Substitutions in a minibinder against a bacterial tyrosine phosphatase domain protein

The starting design is a helical minibinder of 63 residues that lays its second and third helices against the target, a bacterial tyrosine-protein phosphatase domain-containing protein. All structures and binding effects described here are predicted by computation, and none has been measured in a laboratory.

Target sequence: MIDISKITEYLYVGSRVGKEHADELLVLNFNLIISMIGQMPPDEIYTLPPFNVLWIRTYDTLFTPITVKKLLVGVAAAAPVIQNKGKVLVFCMEGKRRSVAMAAAILISMGHTSKEAIDLLTTARKVADPRRWYIRRQIIAFEKYWGRNKSNE

Starting design: QELSEAEYEKEAKALKAALKKYGLYEYFKEYLDNAKNPEEKREGFLFVKNVLEFYIKLKKDEQ

Computed backbone of the complex, before any changes:
């Protein structure tokens, strides 16, 4: 059984999914899968129809923070899916930090504050750890970026 | 949305150039370089094009 948590009707977060989970993922009908695991590519099966996978290479370290650019790439992929009533899965190795940061950026792009996004994620997924300072910092950085660009005049 | 082989190659080349312009090619190169059959070509092309178009829209909203 795969380790994923439903955050909203359109967004799921979990630990690593491999080819052994493909049948379960087909039943769940994700329109986009985002891997945040920088150390390994997503399984090749997820690069084939009916799957769509986006590989955003990140590492769970203080020294290689998840850049706002990488979060924006994930949002650019997720937003049209969500606008068309589709579903997005975001995963990393443990489903605690990297994928949770990406999910927070997606939630912010949908209108949530960083505080609301973190609350949703930690309520829905008990192992989620977005308040770790070097993760939370990047979520807030994305929120600031997003707010500035949405309020341009 | 069916493309002939020649039309696909032309459109894929243009899409690769646009992705490189925006610094996005590394995220999508497998979809464009490794597609082996018409279904993979069509689905990968549409996925990548849709993401690029939305990304460009986001960047224009910065102005």
């Amino acid at each position: 059984m795969i380790d994923i948590s439903k955050i909203t009707e359109y967004l799921y977060v979990g630990s690593r999914v491999g080819k052994e989970h493909a049948d379960e993922l087909l039943v769940l009908n994700f329109n986009l899968i985002i891997s945040m695991i920088g150390q390994m590519p997503p399984d090749e099966i997820y690069t084939l129809p009916p799957f769509n996978v986006l590989w955003i290479r990140t590492y769970d370290t203080l020294f290689t923070p998840i850049t706002v650019k990488k979060l924006l790439v994930g949002v650019a992929a997720a937003a049209p899916v969500i606008q068309n009533k589709g579903k997005v899965l975001v995963f990393c190795m443990e489903g605690k930090r990297r994928s949770v940061a990406m999910a927070a950026a997606i939630l912010i792009s949908m209108g949530h504050t960083s505080k609301e996004a973190i609350d949703l994620l930690t309520t829905a997924r008990k192992v989620a750890d977005p308040r770790r300072w070097y993760i939370r910092r990047q979520i807030i950085a994305f929120e600031k970026y997003w707010g500035r660009n949405k309020s341009n005049e | 949305q069916e493309l002939s082989e020649a039309e696909y190659e032309k459109e894929a080349k243009a899409l690769k150039a646009a992705l490189k312009k925006y610094g996005l090619y590394e995220y999508f190169k497998e979809y464009l370089d490794n597609a082996k059959n018409p279904e993979e070509k069509r689905e990968g092309f549409l996925f990548v094009k849709n993401v690029l178009e939305f990304y460009i829209k986001l960047k224009k909203d910065e102005q």

From the binder's second helix, Tyr27, Phe28 and Tyr31 meet a target strand running from Asn52 to Ile56. The binder's third helix begins beside the target loop holding Leu48 and Pro49, passes target Leu32, follows the target helix bearing Leu72, Ala76 and Pro80, and ends near target Tyr145 and Trp146. Each trial alters the binder and is compared with the parent sequence, meaning the best design up to that point.

What happens on changing phenylalanine 54 to glutamine, in the third helix? The substitution is predicted to be tolerated, and the parent sequence stays. The ring lies against target Ala76, Ala79, Pro80 and Gln83, while glutamine reaches only Ala76 and Pro80. Other contacts shift, and binder Tyr31 loses its hydrogen bond to the target backbone. The unchanged ranking suggests that the ring's extra reach adds little.

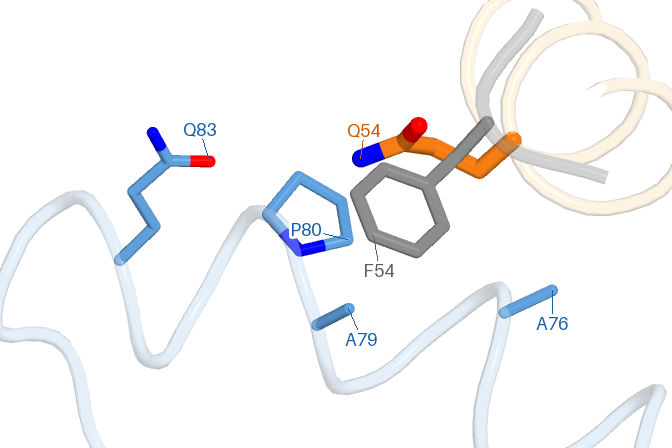
Phenylalanine 54 to glutamine, with the old side chain in gray, the new one in orange, and target Ala76, Ala79, Pro80 and Gln83 in blue. Dashes in these pictures mark polar contacts in a single prediction; the discussion ignores those that don't recur across predictions.

How does the design fare with tyrosine 27 to glycine, in the second helix? It ranks far lower and is set aside. Tyr27 bridges Leu54 and Ile56 on the target strand and Val73 on the target helix; with glycine, the binder can no longer be placed reliably. Removing the side chain probably leaves this hydrophobic patch uncovered, and glycine also tends to loosen helices.

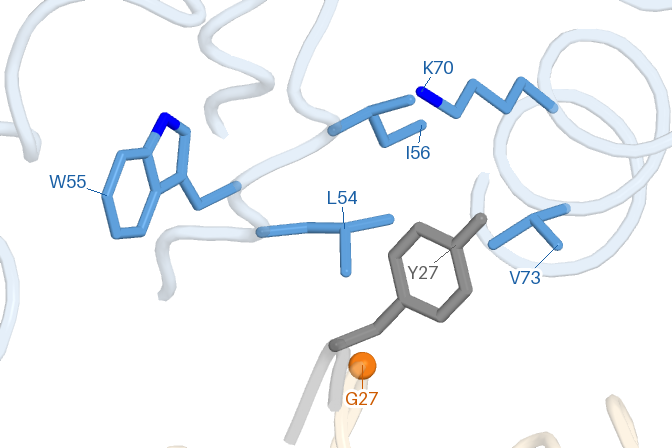
Tyrosine 27 to glycine, beside target Leu54, Ile56 and Val73.

What about tyrosine 27 to leucine together with tyrosine 55 to glutamine? The pair is predicted to be severely damaging, and neither is kept. No dependable binding arrangement emerges. Leucine is hydrophobic but shorter than the ring it replaces, while glutamine puts a polar group where binder Tyr55 covers target Leu72 and Ala76. Either change, or both, could be responsible.

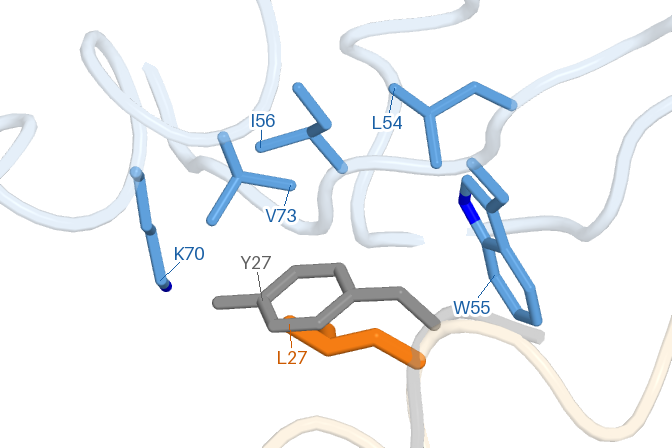
Tyrosine 27 to leucine, overlaid on the parent's pose near target Leu54, Ile56 and Val73.

What follows from phenylalanine 28 to valine with tyrosine 31 to alanine? This variant is computed to be highly unfavorable and is dropped. In the parent, Phe28 rests on target Leu54, and Tyr31 touches target Val53 and hydrogen-bonds to its backbone. Shrinking both plausibly strips too much from the face that meets the strand, leaving the complex uncertain, but their separate effects are unknown.

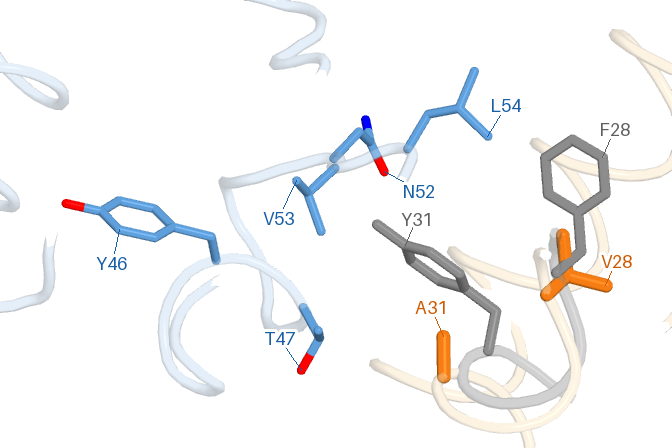
Phenylalanine 28 to valine and tyrosine 31 to alanine, overlaid on the parent's pose by target Asn52, Val53 and Leu54.

What is the effect of glutamate 40 to methionine, early in the third helix? The design ranks about level with the parent sequence, which is retained. Methionine keeps glutamate's contacts with target Leu48 and Pro49 and adds Thr47. Neither the negative charge nor the extra hydrophobic contact seems to matter much here.

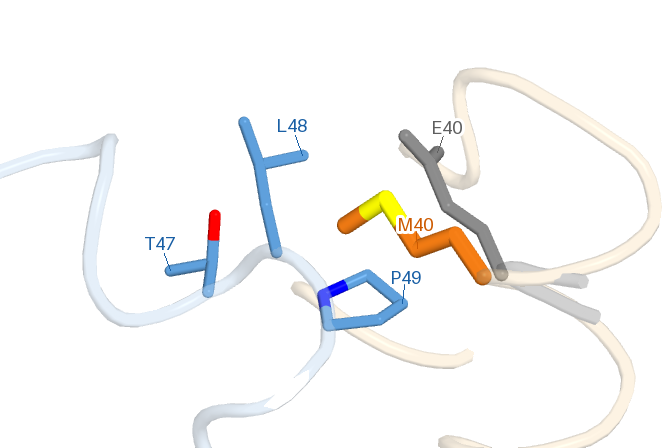
Glutamate 40 to methionine, next to target Thr47, Leu48 and Pro49.

How do phenylalanine 47 to glutamine and valine 51 to phenylalanine work together? They rank far lower and are discarded. Binder Phe47 normally sits against target Leu32 and Asn52, and binder Val51 against target Ala76 and Ala77. The variant has no trustworthy placement. Glutamine may cover the leucine poorly, and a ring may crowd the alanines, though this trial cannot separate the two.

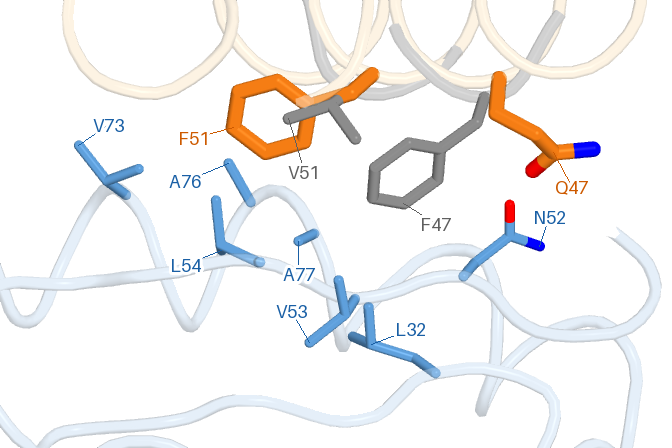
Phenylalanine 47 to glutamine and valine 51 to phenylalanine, overlaid on the parent's pose near target Leu32, Asn52, Ala76 and Ala77.

What does lysine 36 to glutamate do, in the loop between the second and third helices? It is predicted to be very damaging and is not adopted. Lys36 only grazes target Glu44, so lost contact hardly explains why the prediction no longer settles on a complex. Repulsion between the new glutamate and Glu44 is one possibility, and a disturbed binder loop is another.

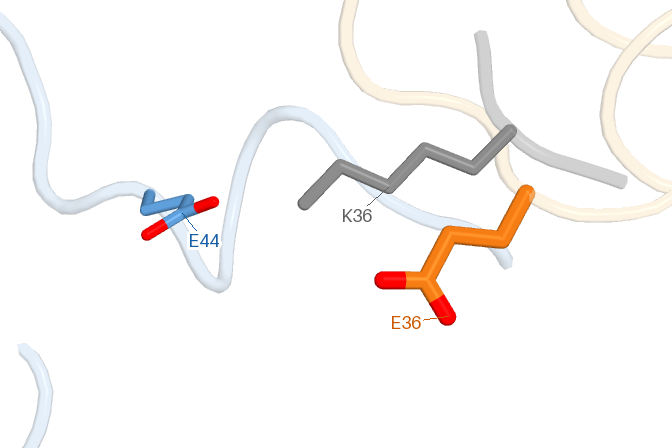
Lysine 36 to glutamate, with target Glu44.

What comes of phenylalanine 47 to leucine on its own? The substitution is computed to be strongly unfavorable, so phenylalanine stays. Although leucine is also hydrophobic, the binder loses its well-defined position. The surface around target Leu32 and Asn52 appears to need the size or flat shape of the ring.

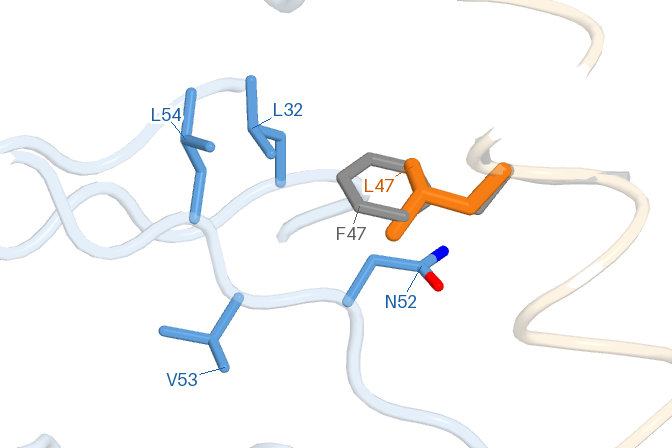
Phenylalanine 47 to leucine, overlaid on the parent's pose by target Leu32, Asn52, Val53 and Leu54.

How does glutamate 40 to isoleucine fare alongside phenylalanine 47 to methionine? The variant ranks far below the parent sequence and is left behind. Its placement is too uncertain to show what becomes of the contacts with target Leu48, Pro49, Leu32 and Asn52. Since binder position 40 accepts methionine and position 47 rejects leucine, losing the ring is the likelier cause, although isoleucine is not tested alone.

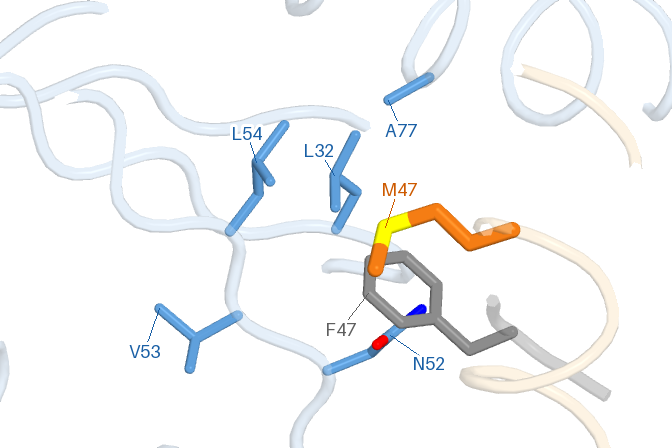
Phenylalanine 47 to methionine, near target Leu32, Asn52, Val53 and Leu54.

What results from glutamate 43 to asparagine with glutamate 62 to leucine? The pair is predicted to be advantageous, and this design becomes the parent sequence. Binder Asn43 keeps the contact with target Pro49 and adds a hydrogen bond to target Asn52. Binder Leu62 gives up glutamate's hydrogen bond to target Tyr145 but lies against both Tyr145 and Trp146, aromatic neighbors that suit a nonpolar side chain. Elsewhere, binder Tyr31 loses its bond to the target backbone. Either substitution could account for the gain.

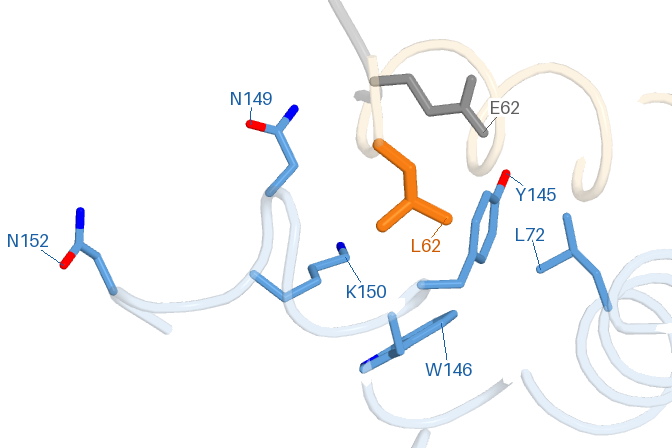
Glutamate 62 to leucine, among target Leu72, Tyr145, Trp146 and Asn149.

What happens with glutamate 30 to lysine and glutamate 40 to lysine? Together they are predicted to be tolerated, with no real gain, and are not carried forward. Binder position 30 leaves target Trp55 and only brushes Pro41, Pro42 and Glu44. Binder Lys40 trades target Leu48 for Thr47 and forms a salt bridge with target Glu44. However, the bridge that binder Lys36 makes to Glu44 in the current parent disappears, so one charge pair may simply replace another. New hydrogen bonds from binder Tyr31 and Asn43 to the target backbone bring no net benefit.

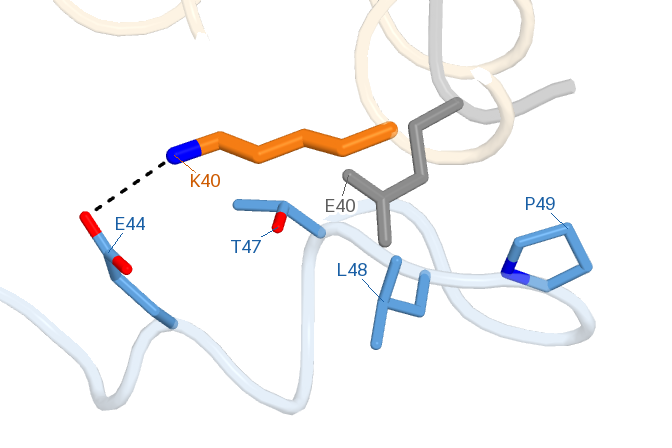
Glutamate 40 to lysine, beside target Glu44, Thr47, Leu48 and Pro49.

How does the design respond to leucine 24 to glutamate with tyrosine 27 to tryptophan? It ranks far lower, and the parent sequence stands. In that parent, Leu24 lightly touches target Lys69 and Val73, while Tyr27 fits against target Ile56, Lys70 and Val73. The variant yields no reliable complex. Tryptophan may be too bulky, or a charge at position 24 may disrupt a nonpolar environment.

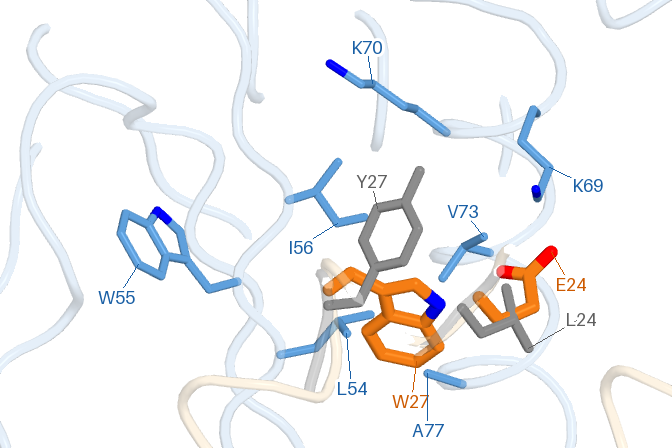
Tyrosine 27 to tryptophan and leucine 24 to glutamate, overlaid on the parent's pose near target Ile56, Lys69, Lys70 and Val73.

What does leucine 62 to isoleucine bring? The ranking is essentially unchanged, and leucine is kept. Isoleucine preserves the contacts with target Tyr145 and Trp146 and also reaches Asn149. The exact branching of the side chain seems unimportant here.

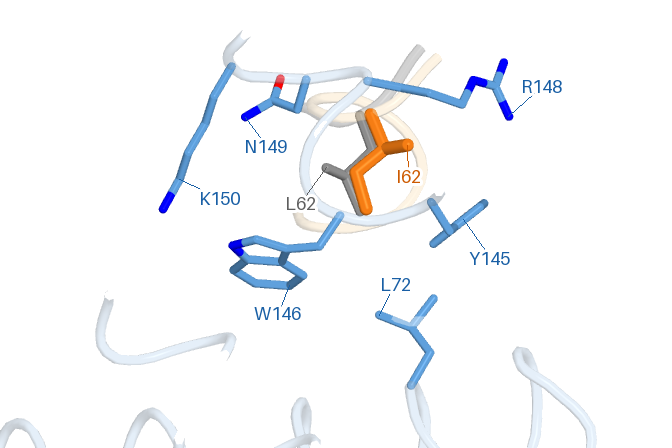
Leucine 62 to isoleucine, with target Tyr145, Trp146 and Asn149.

And what does leucine 62 to alanine bring? It is computed to be unfavorable, so leucine again remains. Alanine still touches target Tyr145, and its backbone hydrogen-bonds to target Asn149, but it no longer reaches Trp146. Taken with isoleucine, this suggests that the position benefits from enough nonpolar bulk to meet both rings.

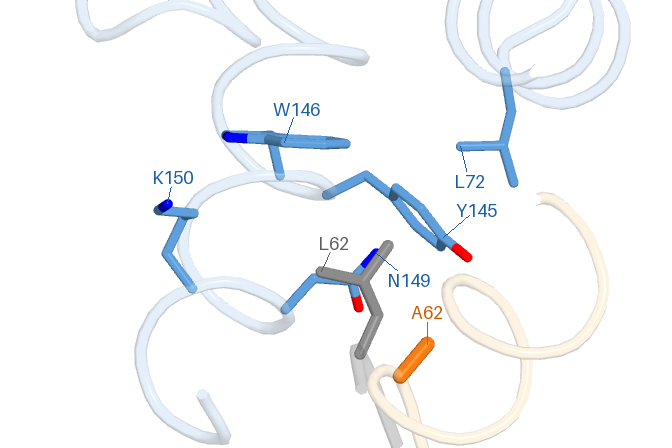
Leucine 62 to alanine, with target Tyr145, Trp146 and Asn149.

What is the outcome of phenylalanine 54 to threonine? The design ranks higher and becomes the new parent sequence. Threonine touches only target Ala76, giving up Ala79, Pro80 and Gln83. Meanwhile, binder Asn50 meets target Pro80, binder Tyr27 shifts from target Lys70 to Leu54, and binder Tyr31 regains its bond to the backbone of target Val53. Threonine's own contacts do not explain the gain. A compact residue may let the helices seat better, whereas the longer glutamine, tried in an earlier parent, makes no difference.

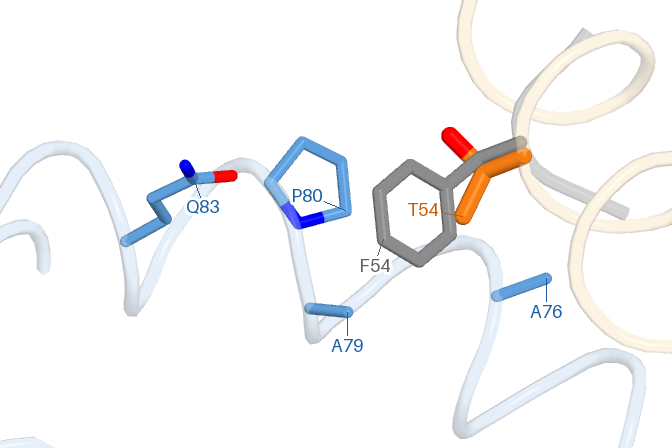
Phenylalanine 54 to threonine, by target Ala76, Ala79, Pro80 and Gln83.

How does tyrosine 31 to asparagine turn out? It is predicted to be advantageous and is carried forward. Asparagine sheds the ring's contacts with target Thr47 and Val53 but keeps the hydrogen bond to the Val53 backbone, which the alanine side chain tried earlier cannot make. Binder Glu26, Glu30 and Asn34 now engage target Arg57, Trp55 and Glu44, respectively, while binder Glu39 and Asn50 lose touch with target Pro49 and Pro80. The shorter side chain may let the second helix settle closer to the target.

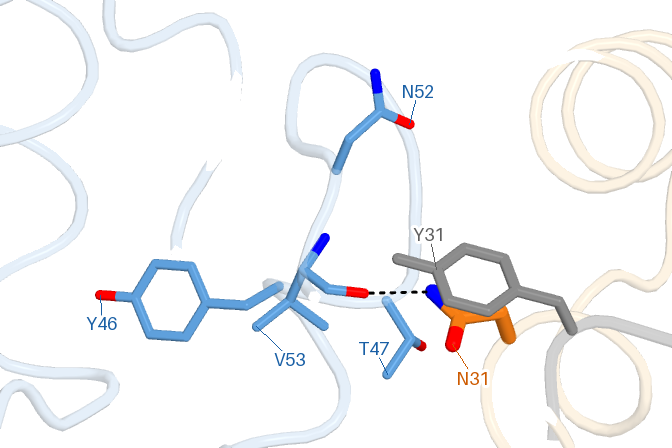
Tyrosine 31 to asparagine, near target Tyr46, Thr47, Asn52 and Val53.

This design is the best overall. It carries tyrosine 31 to asparagine, glutamate 43 to asparagine, phenylalanine 54 to threonine and glutamate 62 to leucine. It ranks far higher than the starting design, and its interface is predicted with confidence.

Final design: QELSEAEYEKEAKALKAALKKYGLYEYFKENLDNAKNPEEKRNGFLFVKNVLETYIKLKKDLQ

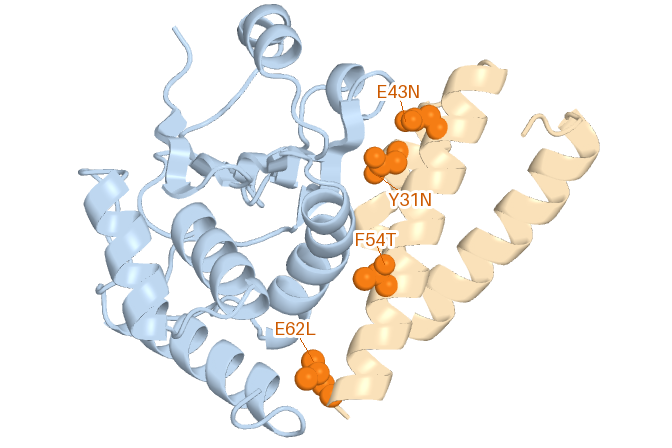
The whole final complex, with the target in pale blue, the binder in pale orange, and side chains that differ from the start as orange spheres.

The predictions favor a binder that covers the target's hydrophobic strand and neighboring helix with well-fitted side chains. The clearest anchors are binder Tyr27, over target Leu54, Ile56 and Val73, and binder Phe47, over target Leu32, Asn52 and Val53. Every variant replacing either ranks far lower. Binder Phe28, Val51 and Tyr55 extend this surface and are sensible to keep, though each is changed only in a pair. Leu58, never varied, continues it toward target Trp146.

Around that core, the predictions favor a short hydrogen-bonding residue at binder position 31, a compact one such as threonine at 54, and leucine or isoleucine at 62. Asparagine at 43 suits target Asn52, though its own contribution is not isolated, and position 40 accepts methionine or lysine without gain. The predictions argue against removing the anchoring rings, shrinking position 62 to alanine, or placing glutamate at 36 near target Glu44. They also give no reason to add contacts for their own sake, since smaller side chains at 31 and 54 each touch less of the target and still rank higher.